Mutations in a nanobody designed against a KTSC domain-containing protein

The target was a KTSC domain-containing protein from Pseudomonadota, possibly a single domain of it: MAYVQSSALEQVSYDEREHVLRAKFRESGRTYAYHHVPQELYDGLILADSLGAYFNAHIRDHFEYEEVAN

The starting nanobody, numbered sequentially along its chain, was: QVQLVESGGGLVQAGGSLRLSCAASGFTEGFGAVHWYRQAPGKEREWVAAISWNRPLTHYADSVKGRFTISRDNAKNTVYLQMNSLKPEDTAVYYCNVRVFDRGGRIEDYWGQGTQVTVSS

This is the structural model for those sequences.
Amino acid sequence: MAYVQSSALEQVSYDEREHVLRAKFRESGRTYAYHHVPQELYDGLILADSLGAYFNAHIRDHFEYEEVAN
Amino acid sequence: QVQLVESGGGLVQAGGSLRLSCAASGFTEGFGAVHWYRQAPGKEREWVAAISWNRPLTHYADSVKGRFTISRDNAKNTVYLQMNSLKPEDTAVYYCNVRVFDRGGRIEDYWGQGTQVTVSS
């Protein structure tokens, strides 16, 4: 399935102090916490045309993560 | 209620300049980012540029880099797109998009109605 759909992300938040990016995916309803995500990647995400495409290219599979409660 | 009004479009000769405005009203908190998109007849909508509402960050599509400048005036809740060295290929309806990230991280998009830019050769 294509990674380019911007609607793939329902929620995104970022802890600037701990460098943790939380993402909730629209289709699954599941939330994951991504660790050690630099600020500049979060900045790039909020400026991106497609949040989903940016996330897939720069964040998914590039950082340690775990599923967390919604 | 957030409302977005684009203005500044018109007819201009190639090589000319225009400044588009996107005035936002009805919001009570800062937005995440403001984007410009454009759509030419028979083509898919194309992303043009973005500016962060809260940080001094901008990003541009390769096709406009060096010719277009996005800026903001937070006191007026307005974002501008300065378009220089215009080409016939820049002809399109230009849309303002405000992307909001609320406290819970929910993502919402608001769109203006668009402003026509026509660049004659």
């Amino acid at each position: 399935m294509a990674y380019v759909q911007s609607s793939a992300l329902e929620q995104v938040s970022y802890d600037e102090r701990e460098h943790v990016l939380r993402a909730k995916f629209r289709e699954s309803g599941r939330t994951y916490a991504y660790h050690h995500v630099p600020q500049e990647l979060y900045d790039g995400l909020i400026l991106a045309d497609s949040l989903g495409a940016y996330f897939n290219a720069h964040i998914r599979d590039h950082f340690e993560y775990e599923e967390v409660a919604n | 209620q957030v409302q977005l009004v684009e203005s500044g479009g018109g007819l201009v000769q190639a090589g000319g300049s225009l400044r588009l405005s996107c005035a936002a009203s009805g919001f009570t908190e800062g937005f995440g980012a403001v984007h410009w998109y454009r759509q030419a007849p028979g083509k898919e909508r194309e992303w043009v540029a973005a500016i962060s509402w809260n940080r001094p960050l901008t990003h541009y599509a390769d096709s406009v880099k060096g010719r277009f400048t996005i800026s903001r005036d937070n006191a007026k809740n307005t974002v501008y797109l300065q378009m220089n060295s215009l080409k016939p290929e820049d002809t399109a309806v230009y849309y303002c998009n405000v992307r909001v990230f609320d406290r819970g991280g929910r993502i919402e998009d608001y769109w203006g109605q668009g402003t026509q830019v026509t660049v004659s050769s």

Every structure and binding outcome described here was computed, not measured.

The first candidate carried A33S/D102S. Binder A33, in CDR1, lay against target I46, while D102, in CDR3, had no lasting contact. Predicted binding improved, and this became the working design. S33 kept the packing and added a hydrogen bond to the target's I46 backbone, a plausible source of the gain, although D102S was not tested separately.

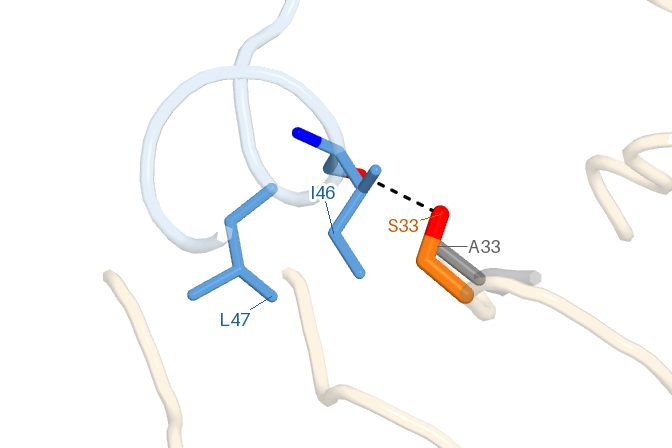
Binder A33S beside target I46 and L47, with the old side chain gray, the new one orange and target residues blue. Dashes in these pictures mark polar contacts in a single prediction; only those that persist from model to model count as bonds in the text.

L57E/R99K altered CDR2 residue L57, which rested on target D43, and CDR3 residue R99, which touched target L51 and hydrogen-bonded to the A48 and D49 backbone. The modelled interaction weakened, and the pair was dropped. Although binder H35 gained a backbone bond to target I46, E57 put negative charge beside D43 and K99 lost arginine's hydrogen bonds. Either could explain the decline.

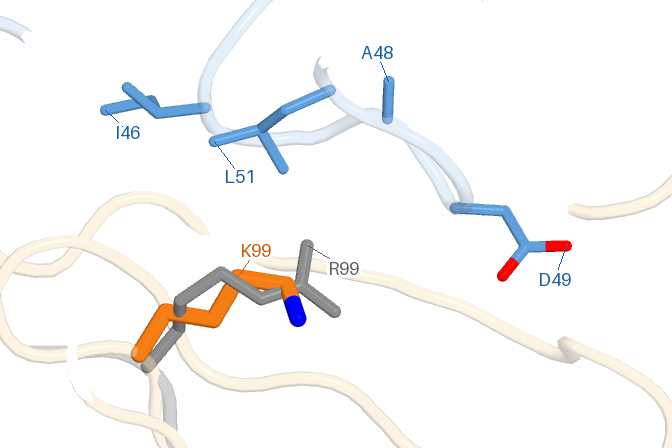
Binder R99K near target I46, A48, D49 and L51.

In A50K/F101L, the original CDR2 alanine contacted target L47, and the CDR3 phenylalanine met target V12, I46 and L51. The combination was predicted to be very harmful and was discarded. No reliable complex emerged. A long, charged lysine may not fit against L47, and leucine may cover the hydrophobic patch less well.

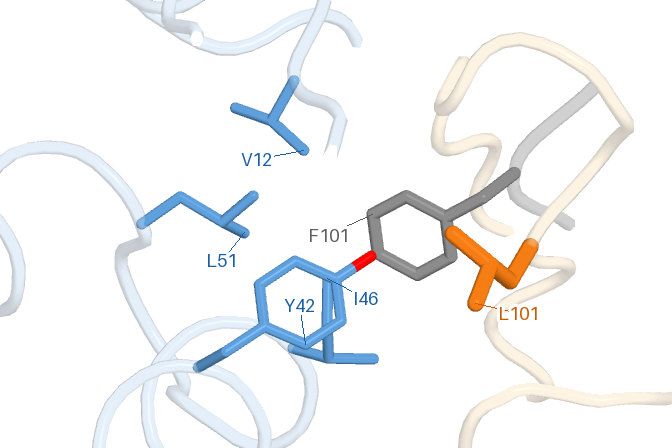
Binder F101L with target V12, Y42, I46 and L51.

R55K/E108L replaced a CDR2 arginine salt-bridged to target D43 and a CDR3 glutamate that grazed target Y3. Predicted binding was essentially unchanged, so the working design stood. K55 preserved the salt bridge and L108 made no stable contact, suggesting that either basic residue could serve at binder position 55.

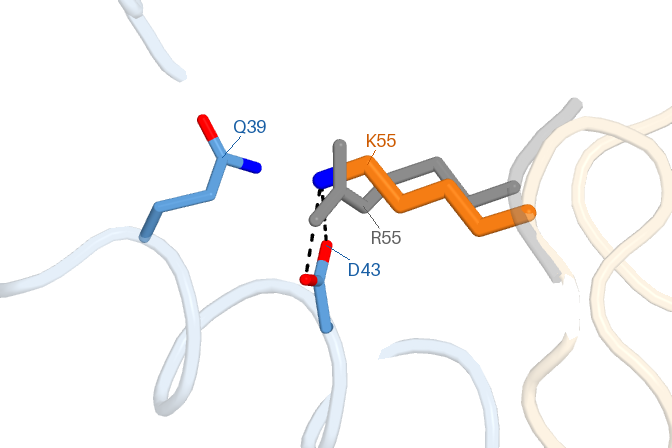
Binder R55K beside target Q39 and D43.

I51W/L57F enlarged two CDR2 residues, I51 at the fringe of target L47 and L57 against target D43. Expected affinity fell sharply, and neither was kept. The binding mode became uncertain, perhaps because the rings crowded the interface or disturbed the loop.

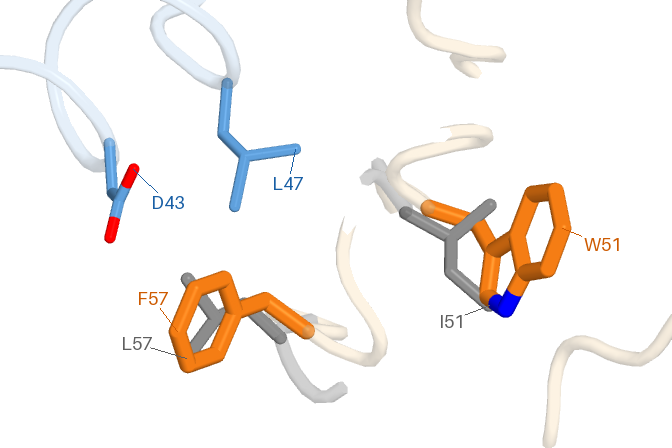
Binder I51W/L57F near target D43 and L47.

The candidate S52L/R55L also concerned CDR2, where S52 brushed target L47 and R55 paired with target D43. Predicted binding was greatly reduced, and it was rejected. It could not be placed confidently on the target, but leucine cannot form a salt bridge, and greasy side chains probably suited the acidic D43 poorly.

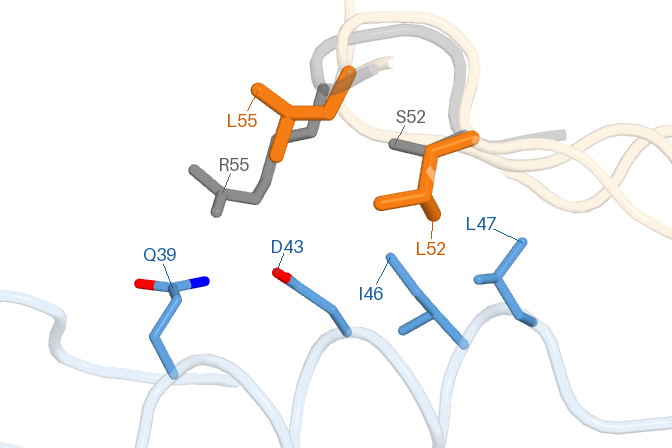
Binder S52L/R55L with target Q39, D43, I46 and L47.

S33G/G104T changed the serine bonded to the target's I46 backbone and a CDR3 glycine in marginal contact with target Q11. The modelled interaction became much weaker, and the pair was set aside. G33 lost the hydrogen bond and most of the packing, and binder I107 left target V12. T104 remained peripheral, making the missing serine the likelier cause.

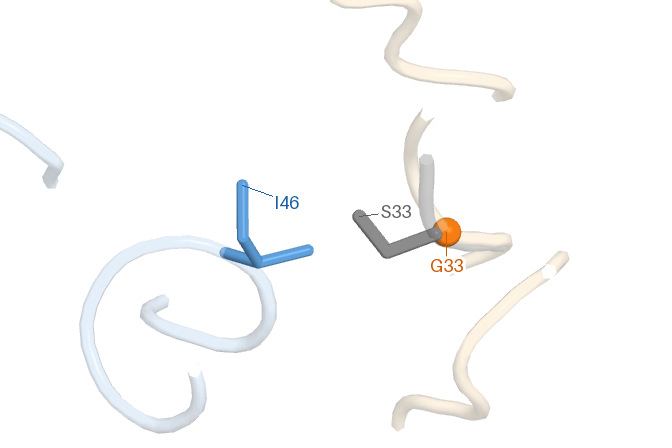
Binder S33G next to target I46.

S33G/T58K combined the same serine mutation with one at CDR2 residue T58, which skimmed target L47. It too was predicted to be strongly harmful and was dropped. K58 stayed marginal. Binder F31 gained packing on target Y42 and I46, but the serine's bond vanished, and binder Y37, R99 and I107 lost contacts. The shared result pointed to S33 as an anchor, without isolating it.

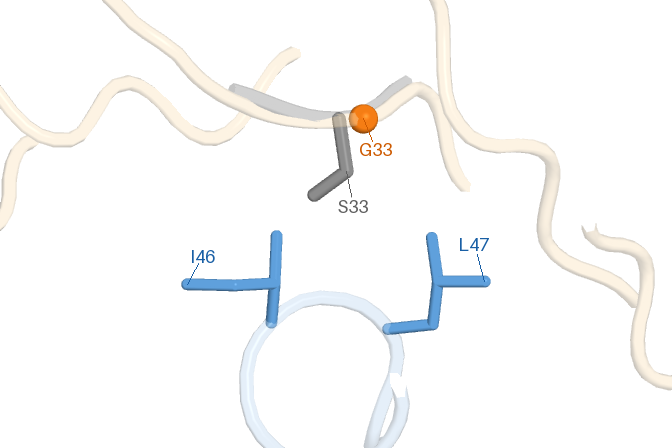
Binder S33G near target I46 and L47.

L57N/G105L replaced the leucine against target D43 and a CDR3 glycine whose backbone bonded to that of target V12. The pair was expected to enhance affinity and entered the working design. N57 still contacted D43, while L105 gave up the backbone bond and only grazed target E10 and Q11. Binder H35 bonded to the target's I46 backbone, and binder R103 reached target S13, albeit near the like-charged R22. A neutral polar residue may suit D43 better than leucine, though CDR3 rearrangement could also have contributed.

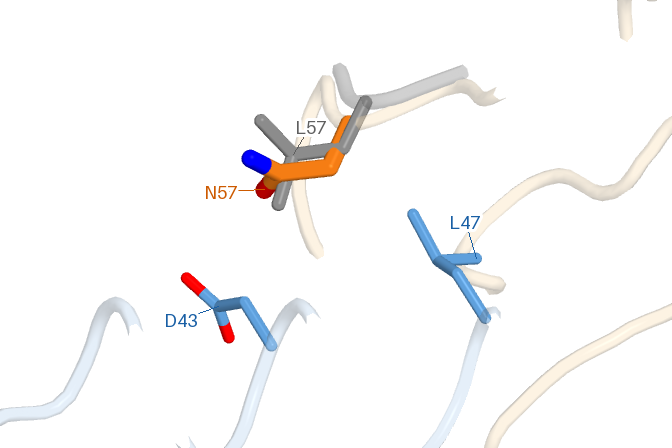
Binder L57N beside target D43 and L47.

S33D/F101W altered two binder residues touching target I46, with F101 also reaching L51. Predicted binding dropped steeply, and the candidate was discarded. No dependable structure resulted. Aspartate normally cannot donate serine's hydrogen bond, and tryptophan may have been too bulky.

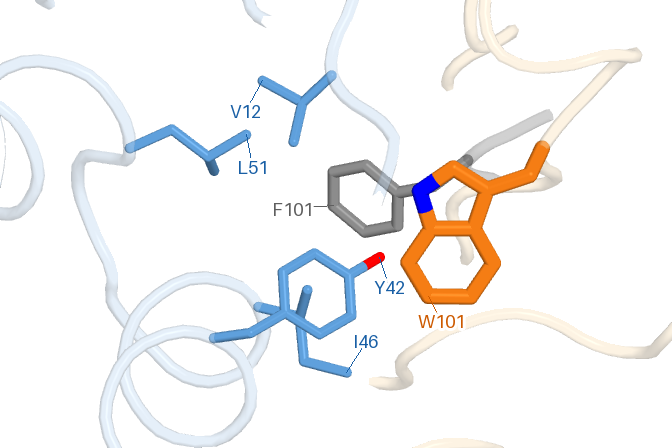
Binder F101W, overlaid on the working design's pose, with target V12, Y42, I46 and L51.

In R55T/H59I, the arginine had contacted target Q39 and paired with D43, and the CDR2 histidine had lain on target L47. This candidate was predicted to be highly harmful and was not retained. I59 still met L47, but T55 lost contact with the target, and binder S33, H35 and R99 each lost an interaction. Removing the salt bridge probably loosened the wider interface.

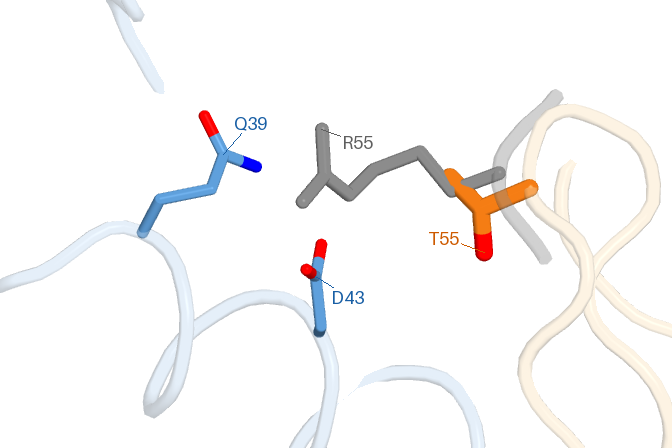
Binder R55T with target Q39 and D43.

F101I/R106V changed the phenylalanine spanning target I46 and L51 and a CDR3 arginine lying on target E10, near the like-charged R26. The modelled interaction weakened greatly, leaving the working design in place. I101 reached only I46, V106 shifted to target Q11 and L51, and binder S33, H35 and R103 lost contacts. Isoleucine may have been too small to span the patch, though losing positive charge near E10 could also have mattered.

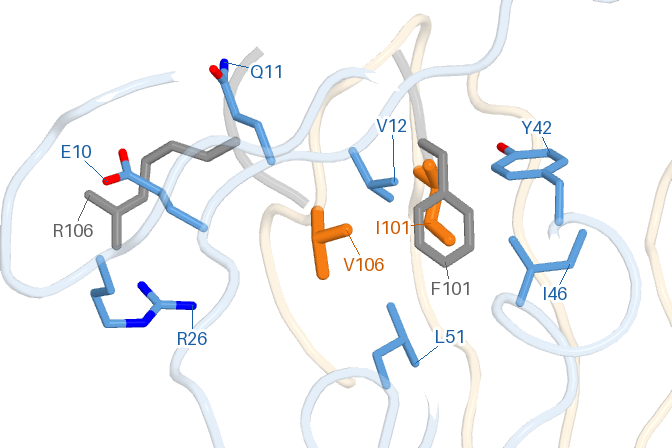
Binder F101I/R106V among target E10, Q11, V12, R26, Y42, I46 and L51.

S52N/D109H involved two lightly engaged residues, S52 near target I46 and L47, and D109 of CDR3 near target Y3. The pair was predicted to be helpful and was carried forward. N52 hydrogen-bonded to target D43, and binder G104 gained a backbone bond to target Q11. As H109 made no persistent contact, the asparagine's reach to D43 seemed the likelier explanation.

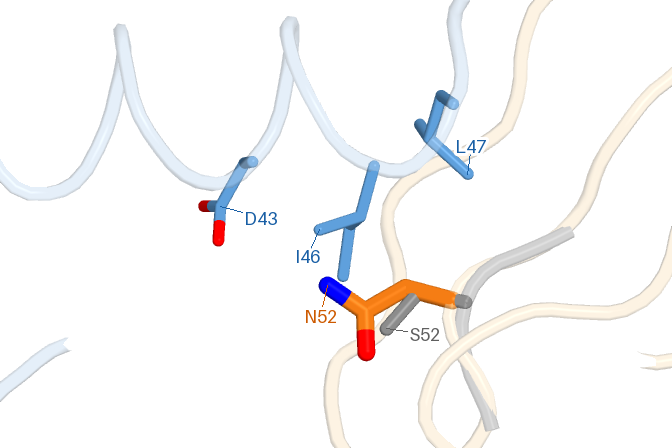
Binder S52N beside target D43, I46 and L47.

G104Y/R106K changed that glycine bonded to target Q11 and the arginine now salt-bridged to target E10. It appeared harmless in the predictions but was not adopted. Y104 kept the backbone bond, which needs no particular side chain. K106 touched E10 without the salt bridge, and binder R103 left target S13, suggesting that these contacts were dispensable.

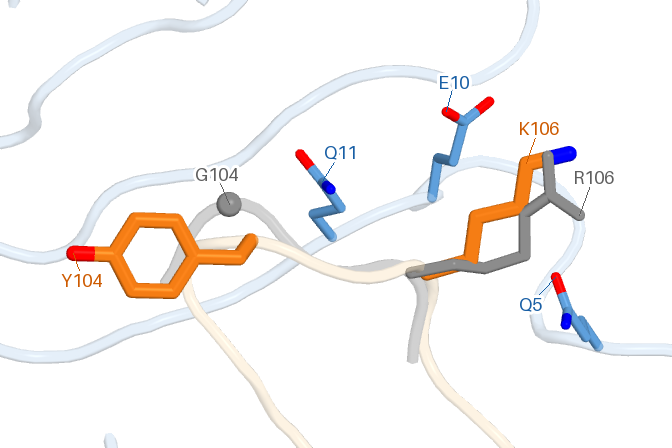
Binder G104Y/R106K with target Q5, E10 and Q11.

S102K/I107W altered CDR3 at S102, on the margin of target V12 and S13, and at I107, which lay along target L9 through V12 with a backbone bond to E10. Expected affinity was much reduced, and the pair was rejected. K102 made no lasting contact. W107 kept the E10 bond, bonded to the L9 backbone and reached L51, but lost packing on L9, Q11 and V12, while binder R99 and R103 also lost contacts. Tryptophan probably fitted this strand less snugly.

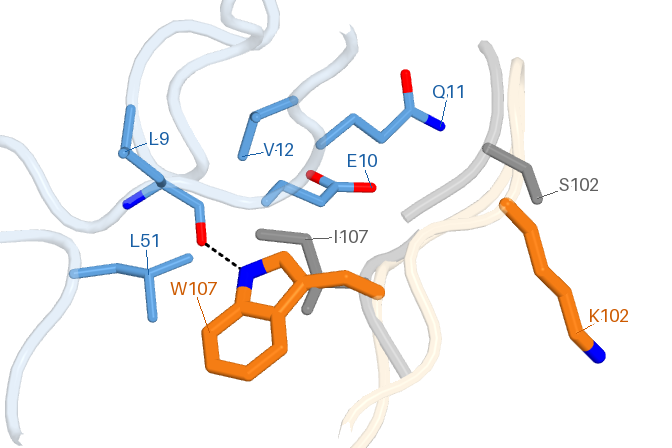
Binder I107W/S102K near target L9, E10, Q11, V12 and L51.

R106K/E108R revisited the arginine paired with target E10, together with a glutamate that no longer engaged the target. Predicted binding stayed about the same, and the working design was retained. K106 again touched E10 without a salt bridge, and R108 stayed clear of the interface, which probably explained why its charge reversal was tolerated.

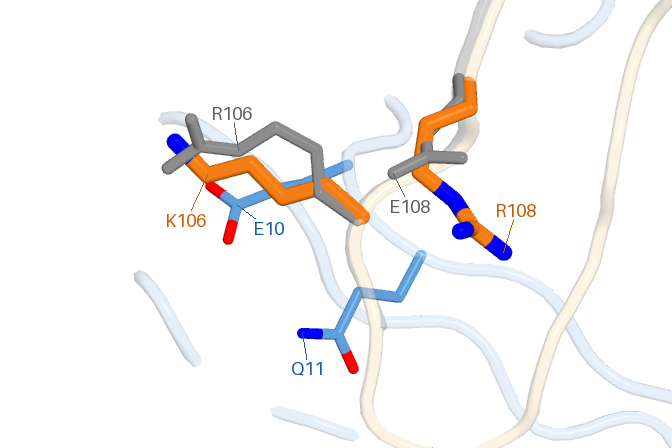
Binder R106K/E108R beside target E10 and Q11.

N52H/R55F replaced the binder residues that formed a hydrogen bond and a salt bridge with target D43. The modelled interaction was far weaker, and the candidate was dropped. Its placement on the target was unreliable. As in the other candidates without a basic residue at position 55, loss of the salt bridge was a likely contributor.

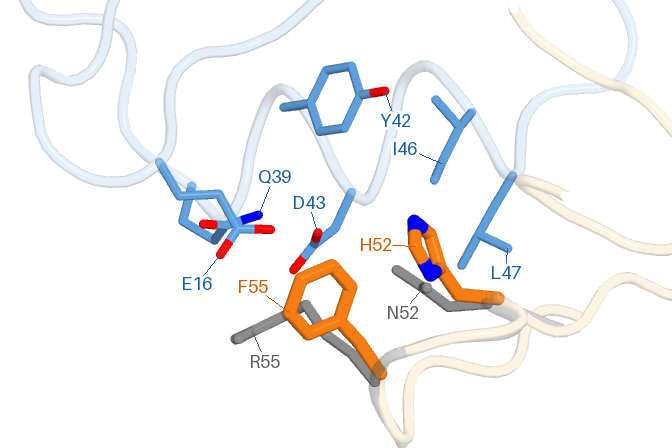
Binder N52H/R55F, overlaid on the working design's pose, with target E16, Q39, Y42, D43, I46 and L47.

The best design overall carried A33S/S52N/L57N/D102S/G105L/D109H. Its interface was confidently modelled, and its predicted binding was far better than that of the starting nanobody.

Its sequence was: QVQLVESGGGLVQAGGSLRLSCAASGFTEGFGSVHWYRQAPGKEREWVAAINWNRPNTHYADSVKGRFTISRDNAKNTVYLQMNSLKPEDTAVYYCNVRVFSRGLRIEHYWGQGTQVTVSS

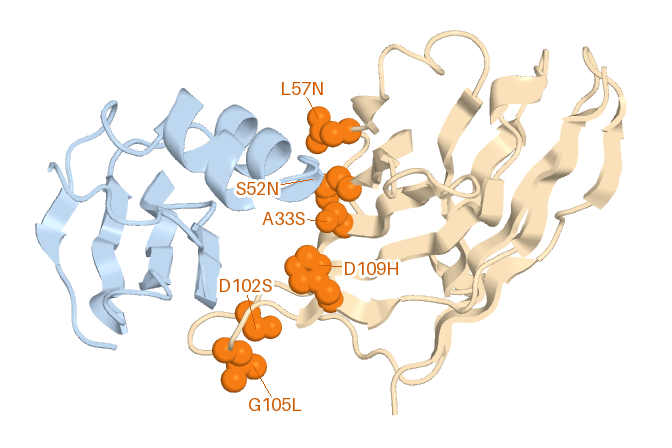
The final complex, with the target pale blue, the binder pale orange and the mutated side chains as orange spheres.

Although mutations were always tested in pairs, the predictions favored a consistent pattern. Around target D43, they favored arginine or lysine at binder position 55 and neutral, polar asparagines at 52 and 57. Target I46, L47 and L51 were best met by a small hydrogen-bond donor at binder position 33, alanine at 50 and phenylalanine at 101, supported by H35 and H59. Binder Y37 and W47 engaged target D49, while R99 bonded to the A48 and D49 backbone. Along target L9 through V12, binder I107 supplied branched hydrophobic packing and a backbone bond. Binder positions 104 and 108 tolerated variety, and 106 accepted either basic residue. The predictions argued against losing the charge at binder position 55, placing an acid beside target D43, using glycine or aspartate at 33, resizing F101, or forcing bulky side chains into binder positions 50, 51, 57 and 107.